A binder for this site on a putative restriction endonuclease domain-containing protein from unclassified Bacteroidota faced a mixed chemical surface. An N-terminal loop, a glutamate-rich helix and neighboring strands set charged groups, which are costly to remove from water, beside nonpolar groups that benefit from burial.

The target sequence was: MSTAVAPRRTTVEEYLTLDAEADEVRYEYLDGRVWALAGATPPHNLVKDNVRTELHTRIRPRECRSFTSDQRVKLADGRYVYPDVVVVCGPPEYTDESPPSLVNPKLLVEVTSESTSDRDHEDKLDAYLQLDSLQEYWIASPSRVLLTQYVRRGDEWIVRLVRGRGSTVHSDALEIDVPMESMYALVETEEDEDAGETPAEDG

The binder was a nanobody that began as: EVKLVESGGGLVQPGGSLRLSCAASGSIFKPIFMGWYRQTPGKQRDLVADISIVGTTEYGDSVKGRFTISRDNTKNTVYLQMNSLKPEDTAVYYCYGPYPGDDDYWGQGTQVTVSS

Computed backbone of the complex, before any changes:
């Protein structure tokens, strides 16, 4: 059955309505296109929860707060996203839209999935790095003990790769250290499967 | 799995009325647009009407003023009230609902026949 129908562009109002009425699904938006966020795997969820917990306990003395999953962020290019962890320091700033979206995160964390395309990854990264408030962007793997850390230095960005449970992530912007072992606590990774160990027994 | 379930087609005399409905089920996703296209043999599908999640409608030129589309977002159901039916409205009517981040979905089609 032939169905040659041109895609209809979605307005921001339509997107915001869809996303506000959704019970169990979040949606992201850019330039007339909408994407549904699929459910995450248990390792993805565990890494996300571990990272948020480690950040939360360390950032409260610095007038910072963290959010997971349910905090929509609007980027400079008009993109609406739901990063896995969002940190804002000082007063949060929001759009005038209903429901409002955060615009001034200091740190964003994404836990990757296998379905992310190289082009979509590059476009999203570029949009994050253009956000004036953002000082760091972390990309964590749910399947390997690996974190890619983007750090703003003046007009440039530095990329650090942090590997292994014995390593520590240092955040210049937040002035904290987070052990990789704690971010991957109870997470079964490819290193554990190759060794035949469960993540809970790594201690 | 997403399903669009159509009902309300049939045979009607010129000047008569029919009401089509289409319910979307089987997904945690909600369609941004729902609507109807129609097709006669040997021709492409033509827009009849669609309606967005915020109620914005579009109509094909040949049905304006005679057909009315409406939507119940809580039931993911779209309705097409067809009045003043003409023989040229005879076609297979397909429910259409694009889902974000997924394929476009079509119903199986329901025959509407307007003849004396």
């Amino acid at each position: 059955m032939s169905t040659a129908v041109a895609p209809r562009r979605t307005t921001v109002e339509e997107y915001l309505t869809l996303d506000a009425e959704a019970d169990e699904v979040r949606y992201e938006y850019l330039d007339g296109r909408v994407w549904a966020l699929a459910g995450a795997t248990p390792p993805h969820n565990l890494v996300k929860d571990n990272v948020r917990t480690e950040l939360h306990t360390r950032i409260r003395p610095r007038e910072c707060r963290s959010f997971t999953s349910d905090q929509r962020v609007k980027l400079a290019d008009g993109r609406y996203v739901y990063p896995d962890v969002v940190v804002v320091c000082g007063p949060p700033e929001y759009t005038d839209e209903s429901p409002p979206s955060l615009v001034n995160p200091k740190l964003l964390v994404e836990v990757t999935s296998e379905s992310t395309s190289d082009r979509d990854h590059e476009d999203k990264l570029d949009a994050y790095l253009q956000l004036d408030s953002l000082q760091e962007y972390w990309i964590a793997s749910p399947s390997r003990v690996l974190l890619t850390q983007y750090v703003r230095r003046g007009d440039e960005w530095i990329v650090r790769l942090v590997r292994g449970r014995g390593s520590t992530v240092h955040s210049d912007a937040l002035e904290i250290d987070v052990p990789m072992e704690s971010m991957y606590a109870l997470v079964e990774t490819e290193e554990d499967e190759d060794a035949g160990e469960t993540p809970a027994e790594d201690g | 799995e997403v399903k669009l379930v159509e009902s309300g087609g049939g045979l009607v005399q010129p000047g008569g009325s029919l009401r089509l409905s289409c319910a979307a089920s089987g997904s945690i996703f909600k369609p941004i647009f729902m609507g109807w296209y129609r097709q006669t043999p040997g021709k492409q599908r033509d827009l009849v009407a669609d309606i967005s999640i915020v109620g914005t409608t579009e109509y094909g030129d040949s049905v304006k003023g005679r057909f009315t589309i409406s939507r119940d977002n809580t039931k993911n159901t779209v309705y097409l009230q067809m009045n003043s039916l003409k023989p040229e409205d005879t076609a297979v009517y397909y429910c259409y609902g694009p889902y974000p981040g997924d394929d476009d979905y079509w119903g199986q089609g329901t025959q509407v026949t307007v003849s004396s």

Residues are numbered sequentially along each chain, not by an antibody convention. All structures and changes in binding were computed, and none was checked by experiment. Each mutant was made from the best design so far and compared with it.

The first replacement, I53V, shortened a CDR2 side chain that lay against E14, T17 and L18 of the target helix. The mutant was expected to be a weaker binder and was set aside. Its position on the target was uncertain, but the extra carbon of isoleucine may have helped fill the space along the helix.

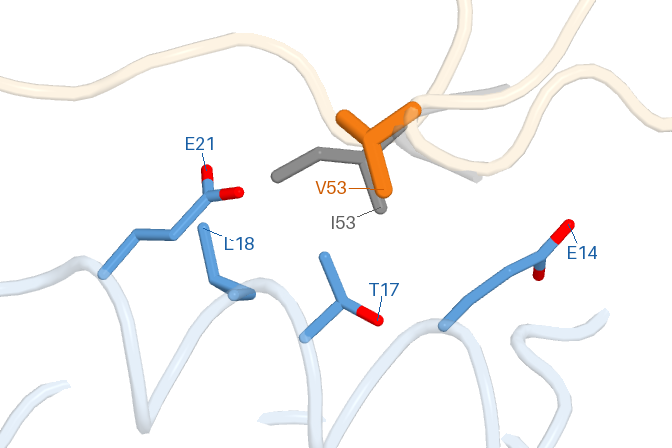
I53V is shown near target E14, T17, L18 and E21, with the old side chain gray, the new one orange and target residues blue. In every panel, a dashed line is a polar contact in that particular model; some don't hold up in repeat predictions, and the text doesn't count them.

K30G removed a CDR1 side chain that only grazed target L18, E21 and Y27. The calculation disfavored it and gave no reliable binding geometry. Such light contacts did not explain the loss, although glycine may have loosened the loop or forfeited an attraction to the acidic helix.

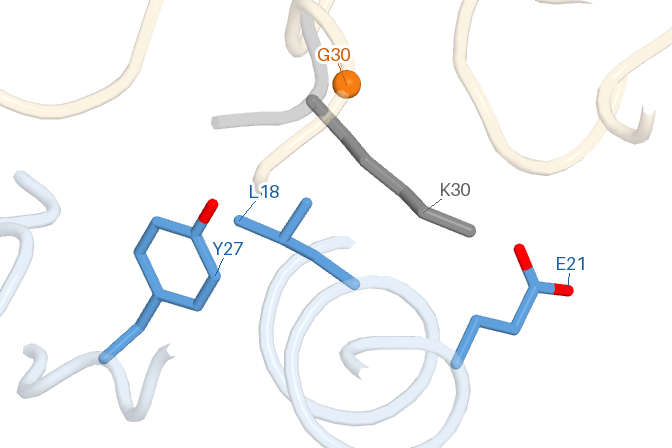
K30G is laid onto the earlier design's pose beside target L18, E21 and Y27.

The next mutant combined K30G with F33Y, adding a hydroxyl to a CDR1 ring that rested on target R8 and E14. The pair was predicted to be severely damaging, and its contacts could not be assigned. Since K30G alone had cost less, the tyrosine probably added to the harm, perhaps by crowding that surface.

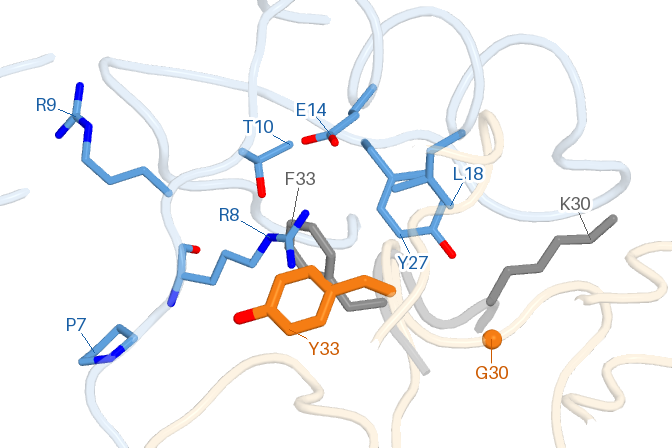
F33Y and K30G are overlaid on the earlier pose near target R8, T10, E14, L18 and Y27.

V54K and Y96G were made together. In CDR2, V54 had touched target E13, E14 and T17, while Y96 of CDR3 had covered target V5. The modelled interface deteriorated sharply, leaving no dependable pose. Any attraction between lysine and the glutamates was evidently insufficient, but the effects of the longer chain and the missing ring could not be separated.

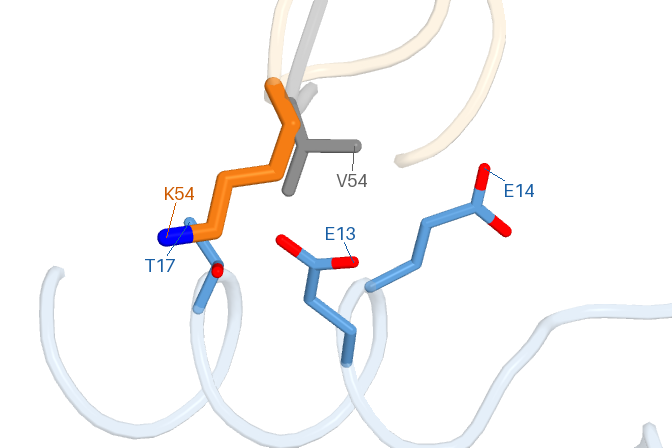
V54K is superimposed on the earlier pose with target E13, E14 and T17.

S52V replaced a CDR2 serine that sat against target E14 and hydrogen-bonded to it. A much weaker binder was expected, and the complex could not be modelled with confidence. Valine has no hydroxyl to offer a carboxylate, and its branched side chain probably crowded the glutamate as well.

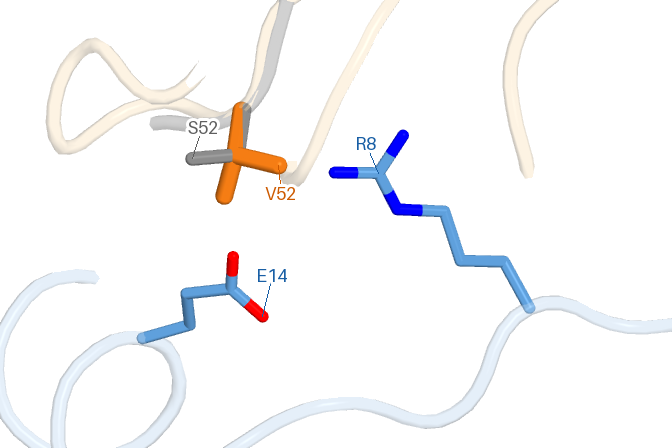
S52V is placed on the earlier pose beside target R8 and E14.

S52P exchanged the same partner of target E14 for proline. This mutant was strongly disfavored by the calculation, with no clear placement on the target. Proline cannot donate a hydrogen bond, and its constrained backbone may also have distorted CDR2.

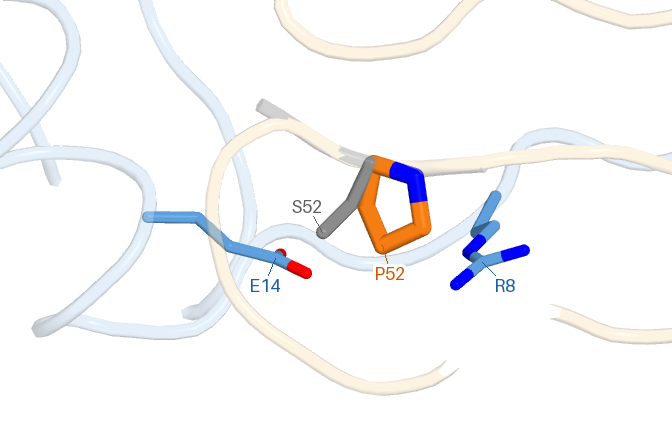
S52P is laid onto the earlier pose with target R8 and E14.

Another mutant paired I28T in CDR1 with T56I in CDR2. Binder I28 had leaned on target V25, whereas T56 had only brushed target R8 and E14. The combination was predicted to be harmful, and its geometry remained unresolved. Reduced nonpolar contact at position 28 or a greasier group near charges at position 56 could have been responsible.

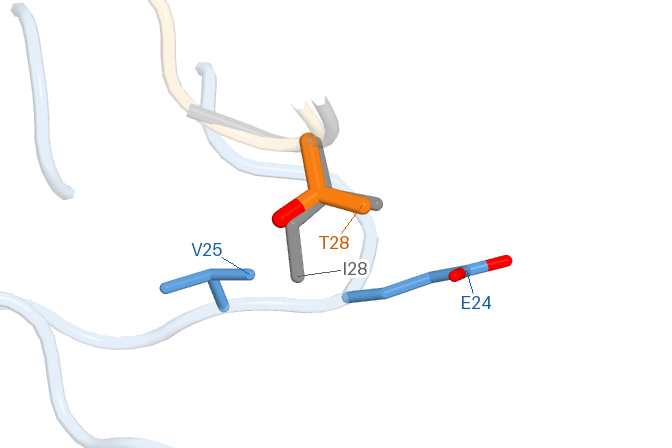
I28T is shown with target E24 and V25.

Y96V put a small branched side chain in place of the CDR3 ring that covered target V5. The modelled interface deteriorated. No trustworthy contacts emerged, but the result suggested that nonpolar character was not enough here without the reach or breadth of tyrosine.

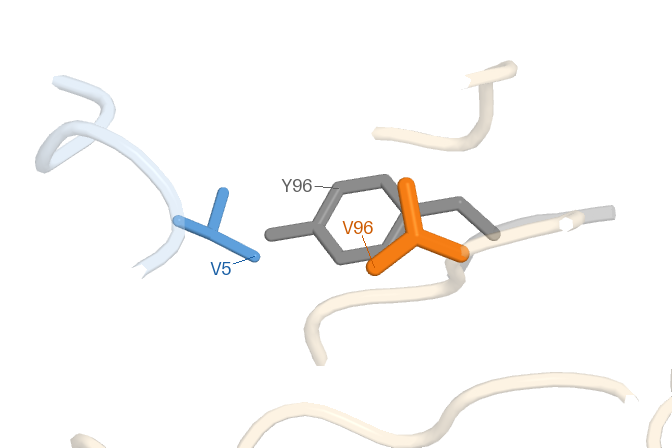
Y96V appears beside target V5.

V54N introduced an amide where the binder's valine had met target E13, E14 and T17. It was predicted to be tolerated, with essentially no change, so the starting sequence remained the best design so far. Asparagine stayed against target E14 and formed hydrogen bonds to T17 and the backbone of E13. These bonds may simply have repaid the cost of taking the amide out of water.

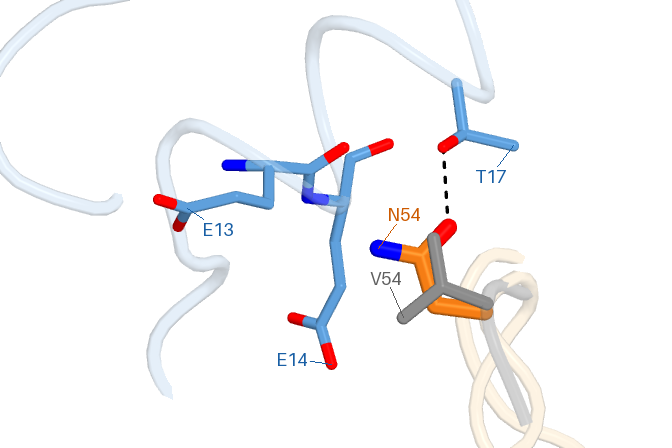
V54N is drawn with target E13, E14 and T17.

T56W placed an indole at the CDR2 position that had made only glancing contact with target R8 and E14. The calculation disfavored it heavily and yielded no convincing complex. There was probably too little room for so large a ring, even though threonine had touched the target only lightly.

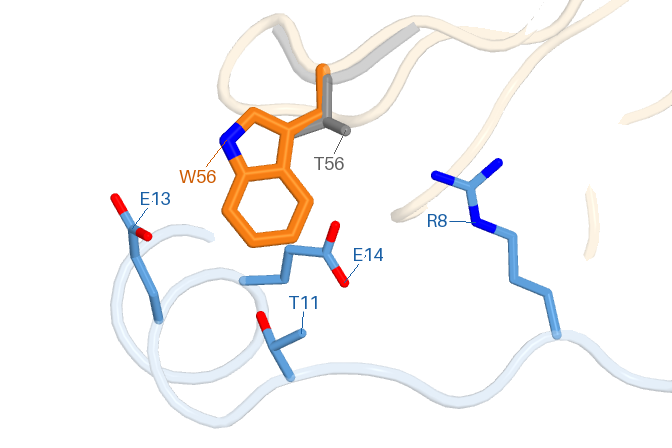
T56W is overlaid on the earlier pose near target R8, T11, E13 and E14.

S52A removed just the hydroxyl through which the binder's serine bonded to target E14. This mutant was expected to bind more weakly, and its pose was uncertain. The penalty was milder than with valine or proline, which suggested that both the hydrogen bond and a small, accommodating residue mattered.

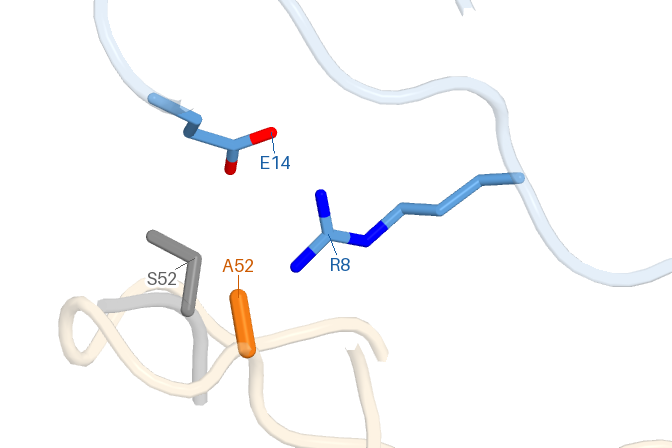
S52A is shown beside target R8 and E14.

F29Q substituted a flexible amide for a CDR1 ring that lay across target V25, Y27 and A36. The replacement was predicted to be advantageous, and the mutant became the best design so far. Glutamine retained contact with target V25 and Y27 but gave up A36. Packing alone did not explain the gain, though a polar group may have better suited a partly exposed position.

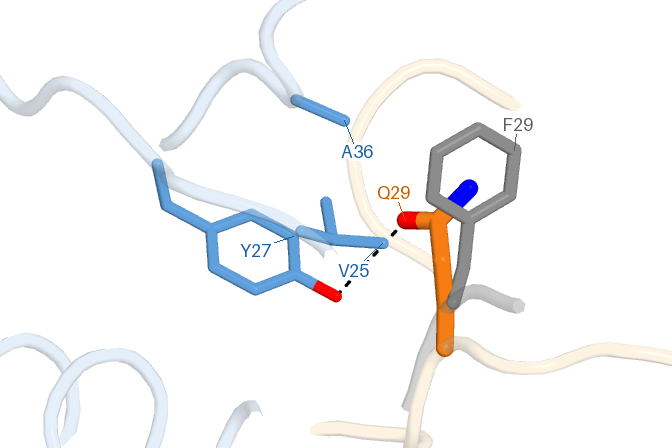
F29Q appears with target V25, Y27 and A36.

With Q29 carried forward, P100G removed a CDR3 ring that nestled against target Y27 and V34. The predicted effect was very harmful, and the binder could not be placed reliably. Glycine probably sacrificed both the nonpolar contact and the backbone stiffness that held the loop against the strands.

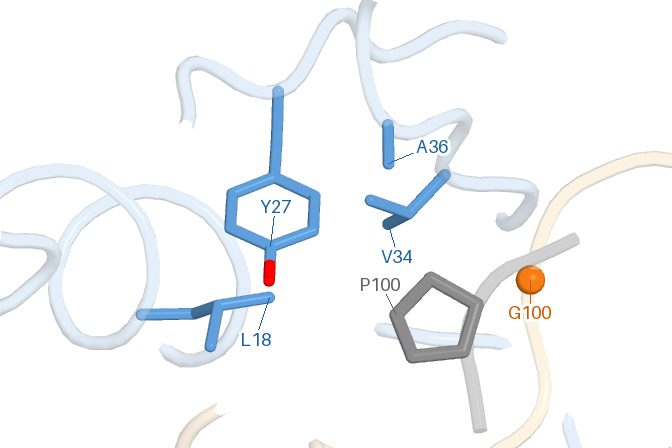
P100G is shown among target L18, Y27, V34 and A36.

D50Y and D104V then replaced two of the binder's aspartates. D50 in CDR2 had lain against target R8 in a salt bridge, while D104 in CDR3 had no persistent target contact. The modelled interface improved, and both replacements joined Q29 in the best design so far.

Y50 now rested on target P7, and V104 on target V5. Elsewhere, binder F33 reached target P7, binder P98 met target A6, and binder Y96 hydrogen-bonded to the backbone of target V5. Lost along with the salt bridge were the contacts of binder Q29 with target V25 and binder Y37 with target V5, and a hydrogen bond between the backbone of binder T56 and target R8. A closer fit along the N-terminal loop apparently outweighed these losses, although neither replacement could be credited alone.

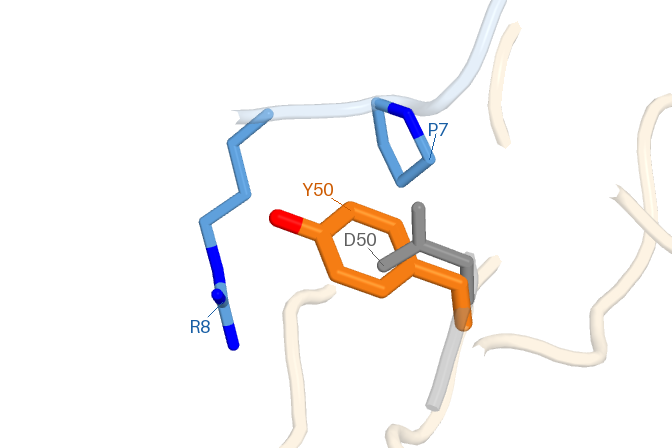
D50Y is drawn beside target P7 and R8.

P98F enlarged the CDR3 residue that had come to touch target A6. The mutant was expected to be a stronger binder and became the best design so far. Phenylalanine spanned both V5 and A6 of the target, probably burying more of that nonpolar stretch than proline could.

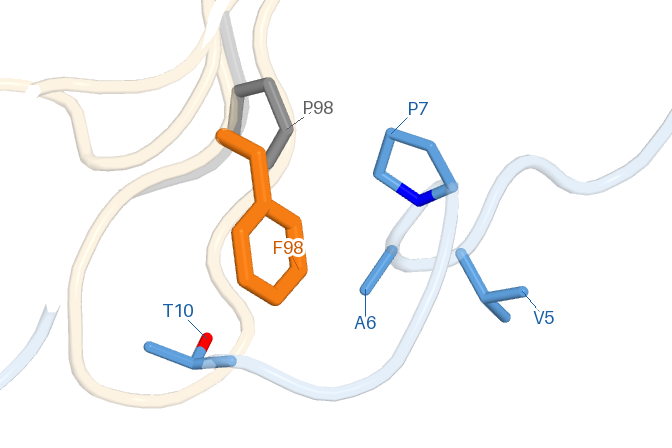
P98F is shown with target V5, A6, P7 and T10.

F33V and S52D were introduced together. The binder's F33 had contacted target P7, R8 and E14, and its S52 had hydrogen-bonded to E14. The calculation strongly disfavored the pair, and neither was kept. V33 retained only target R8, while D52 formed a salt bridge with that arginine but pressed its negative charge close to target E14. Binder Y50 and Y96 lost their hold on the N-terminal loop, although binder I32, Y37 and F98 gained contacts with target E14, V5 and R8, respectively. Charge repulsion and lost aromatic packing were both plausible causes.

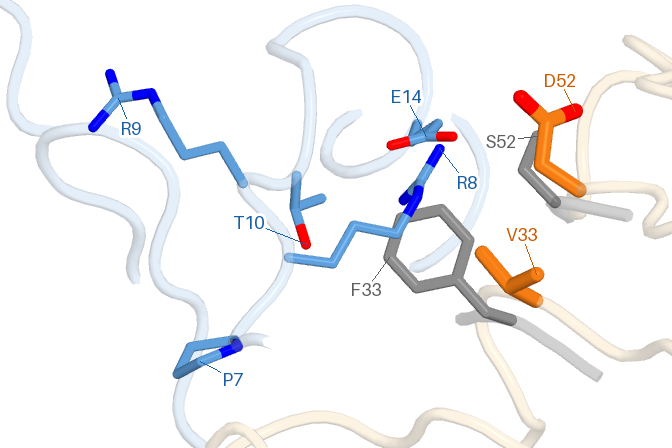
F33V and S52D appear with target P7, R8, R9, T10 and E14.

V54H set an imidazole where the CDR2 valine had rested on target E13, E14 and T17. It was predicted to be highly damaging, and no well-defined complex resulted. Because asparagine had been tolerated, size or shape was a likelier cause than polarity, a reading also consistent with the lysine-containing mutant.

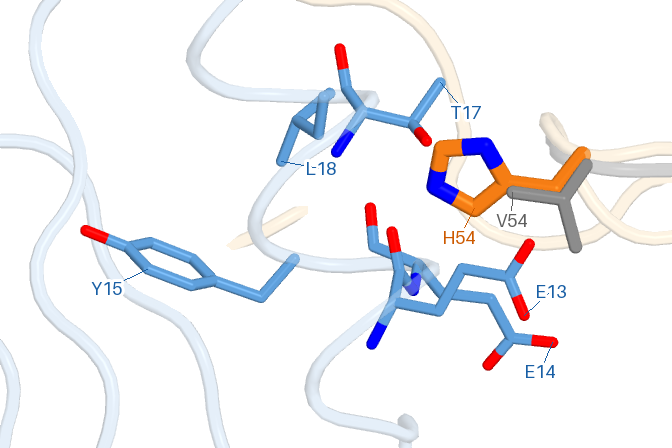
V54H is laid onto the earlier pose near target E13, E14, Y15, T17 and L18.

The best design overall carried F29Q, D50Y, P98F and D104V. Its interface was modelled with confidence, and it was expected to be a much stronger binder than the starting nanobody.

Its sequence was: EVKLVESGGGLVQPGGSLRLSCAASGSIQKPIFMGWYRQTPGKQRDLVAYISIVGTTEYGDSVKGRFTISRDNTKNTVYLQMNSLKPEDTAVYYCYGFYPGDDVYWGQGTQVTVSS

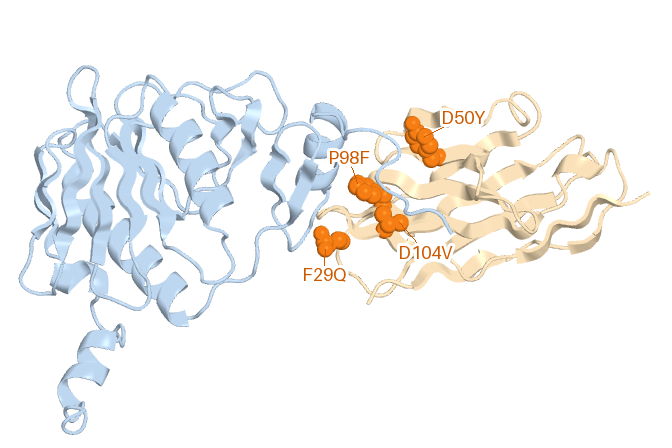
The final complex is shown with the target pale blue, the binder pale orange and the side chains that differ from the start as orange spheres.

Along the target helix, the predictions favored a closely fitted CDR2: serine at 52 to hydrogen-bond with target E14, isoleucine at 53 against T17 and L18, and a compact valine or asparagine at 54. Along the target's N-terminal loop, from A4 to R8, they favored broad nonpolar coverage by binder F33, Y96 and F98, together with the Y50 and V104 pair.

At the target strands, the preferred binder kept P100 against Y27 and V34 and used glutamine at 29, which hydrogen-bonded to target Y27 in the final model. That model also placed binder I32 between helix and strand, joined the backbones of binder G101 and target V34, and paired binder D102 with target R33 in a salt bridge, although these positions were never varied.

The calculations argued against glycine at binder positions 30 and 100, bulky rings at 54 and 56, smaller side chains at 53 and 96, and loss of the serine hydroxyl at 52. A salt bridge to target R8 appeared dispensable when the neighboring loop was well covered, and gaining one did not rescue a mutant that lost ring packing and set an acid beside target E14.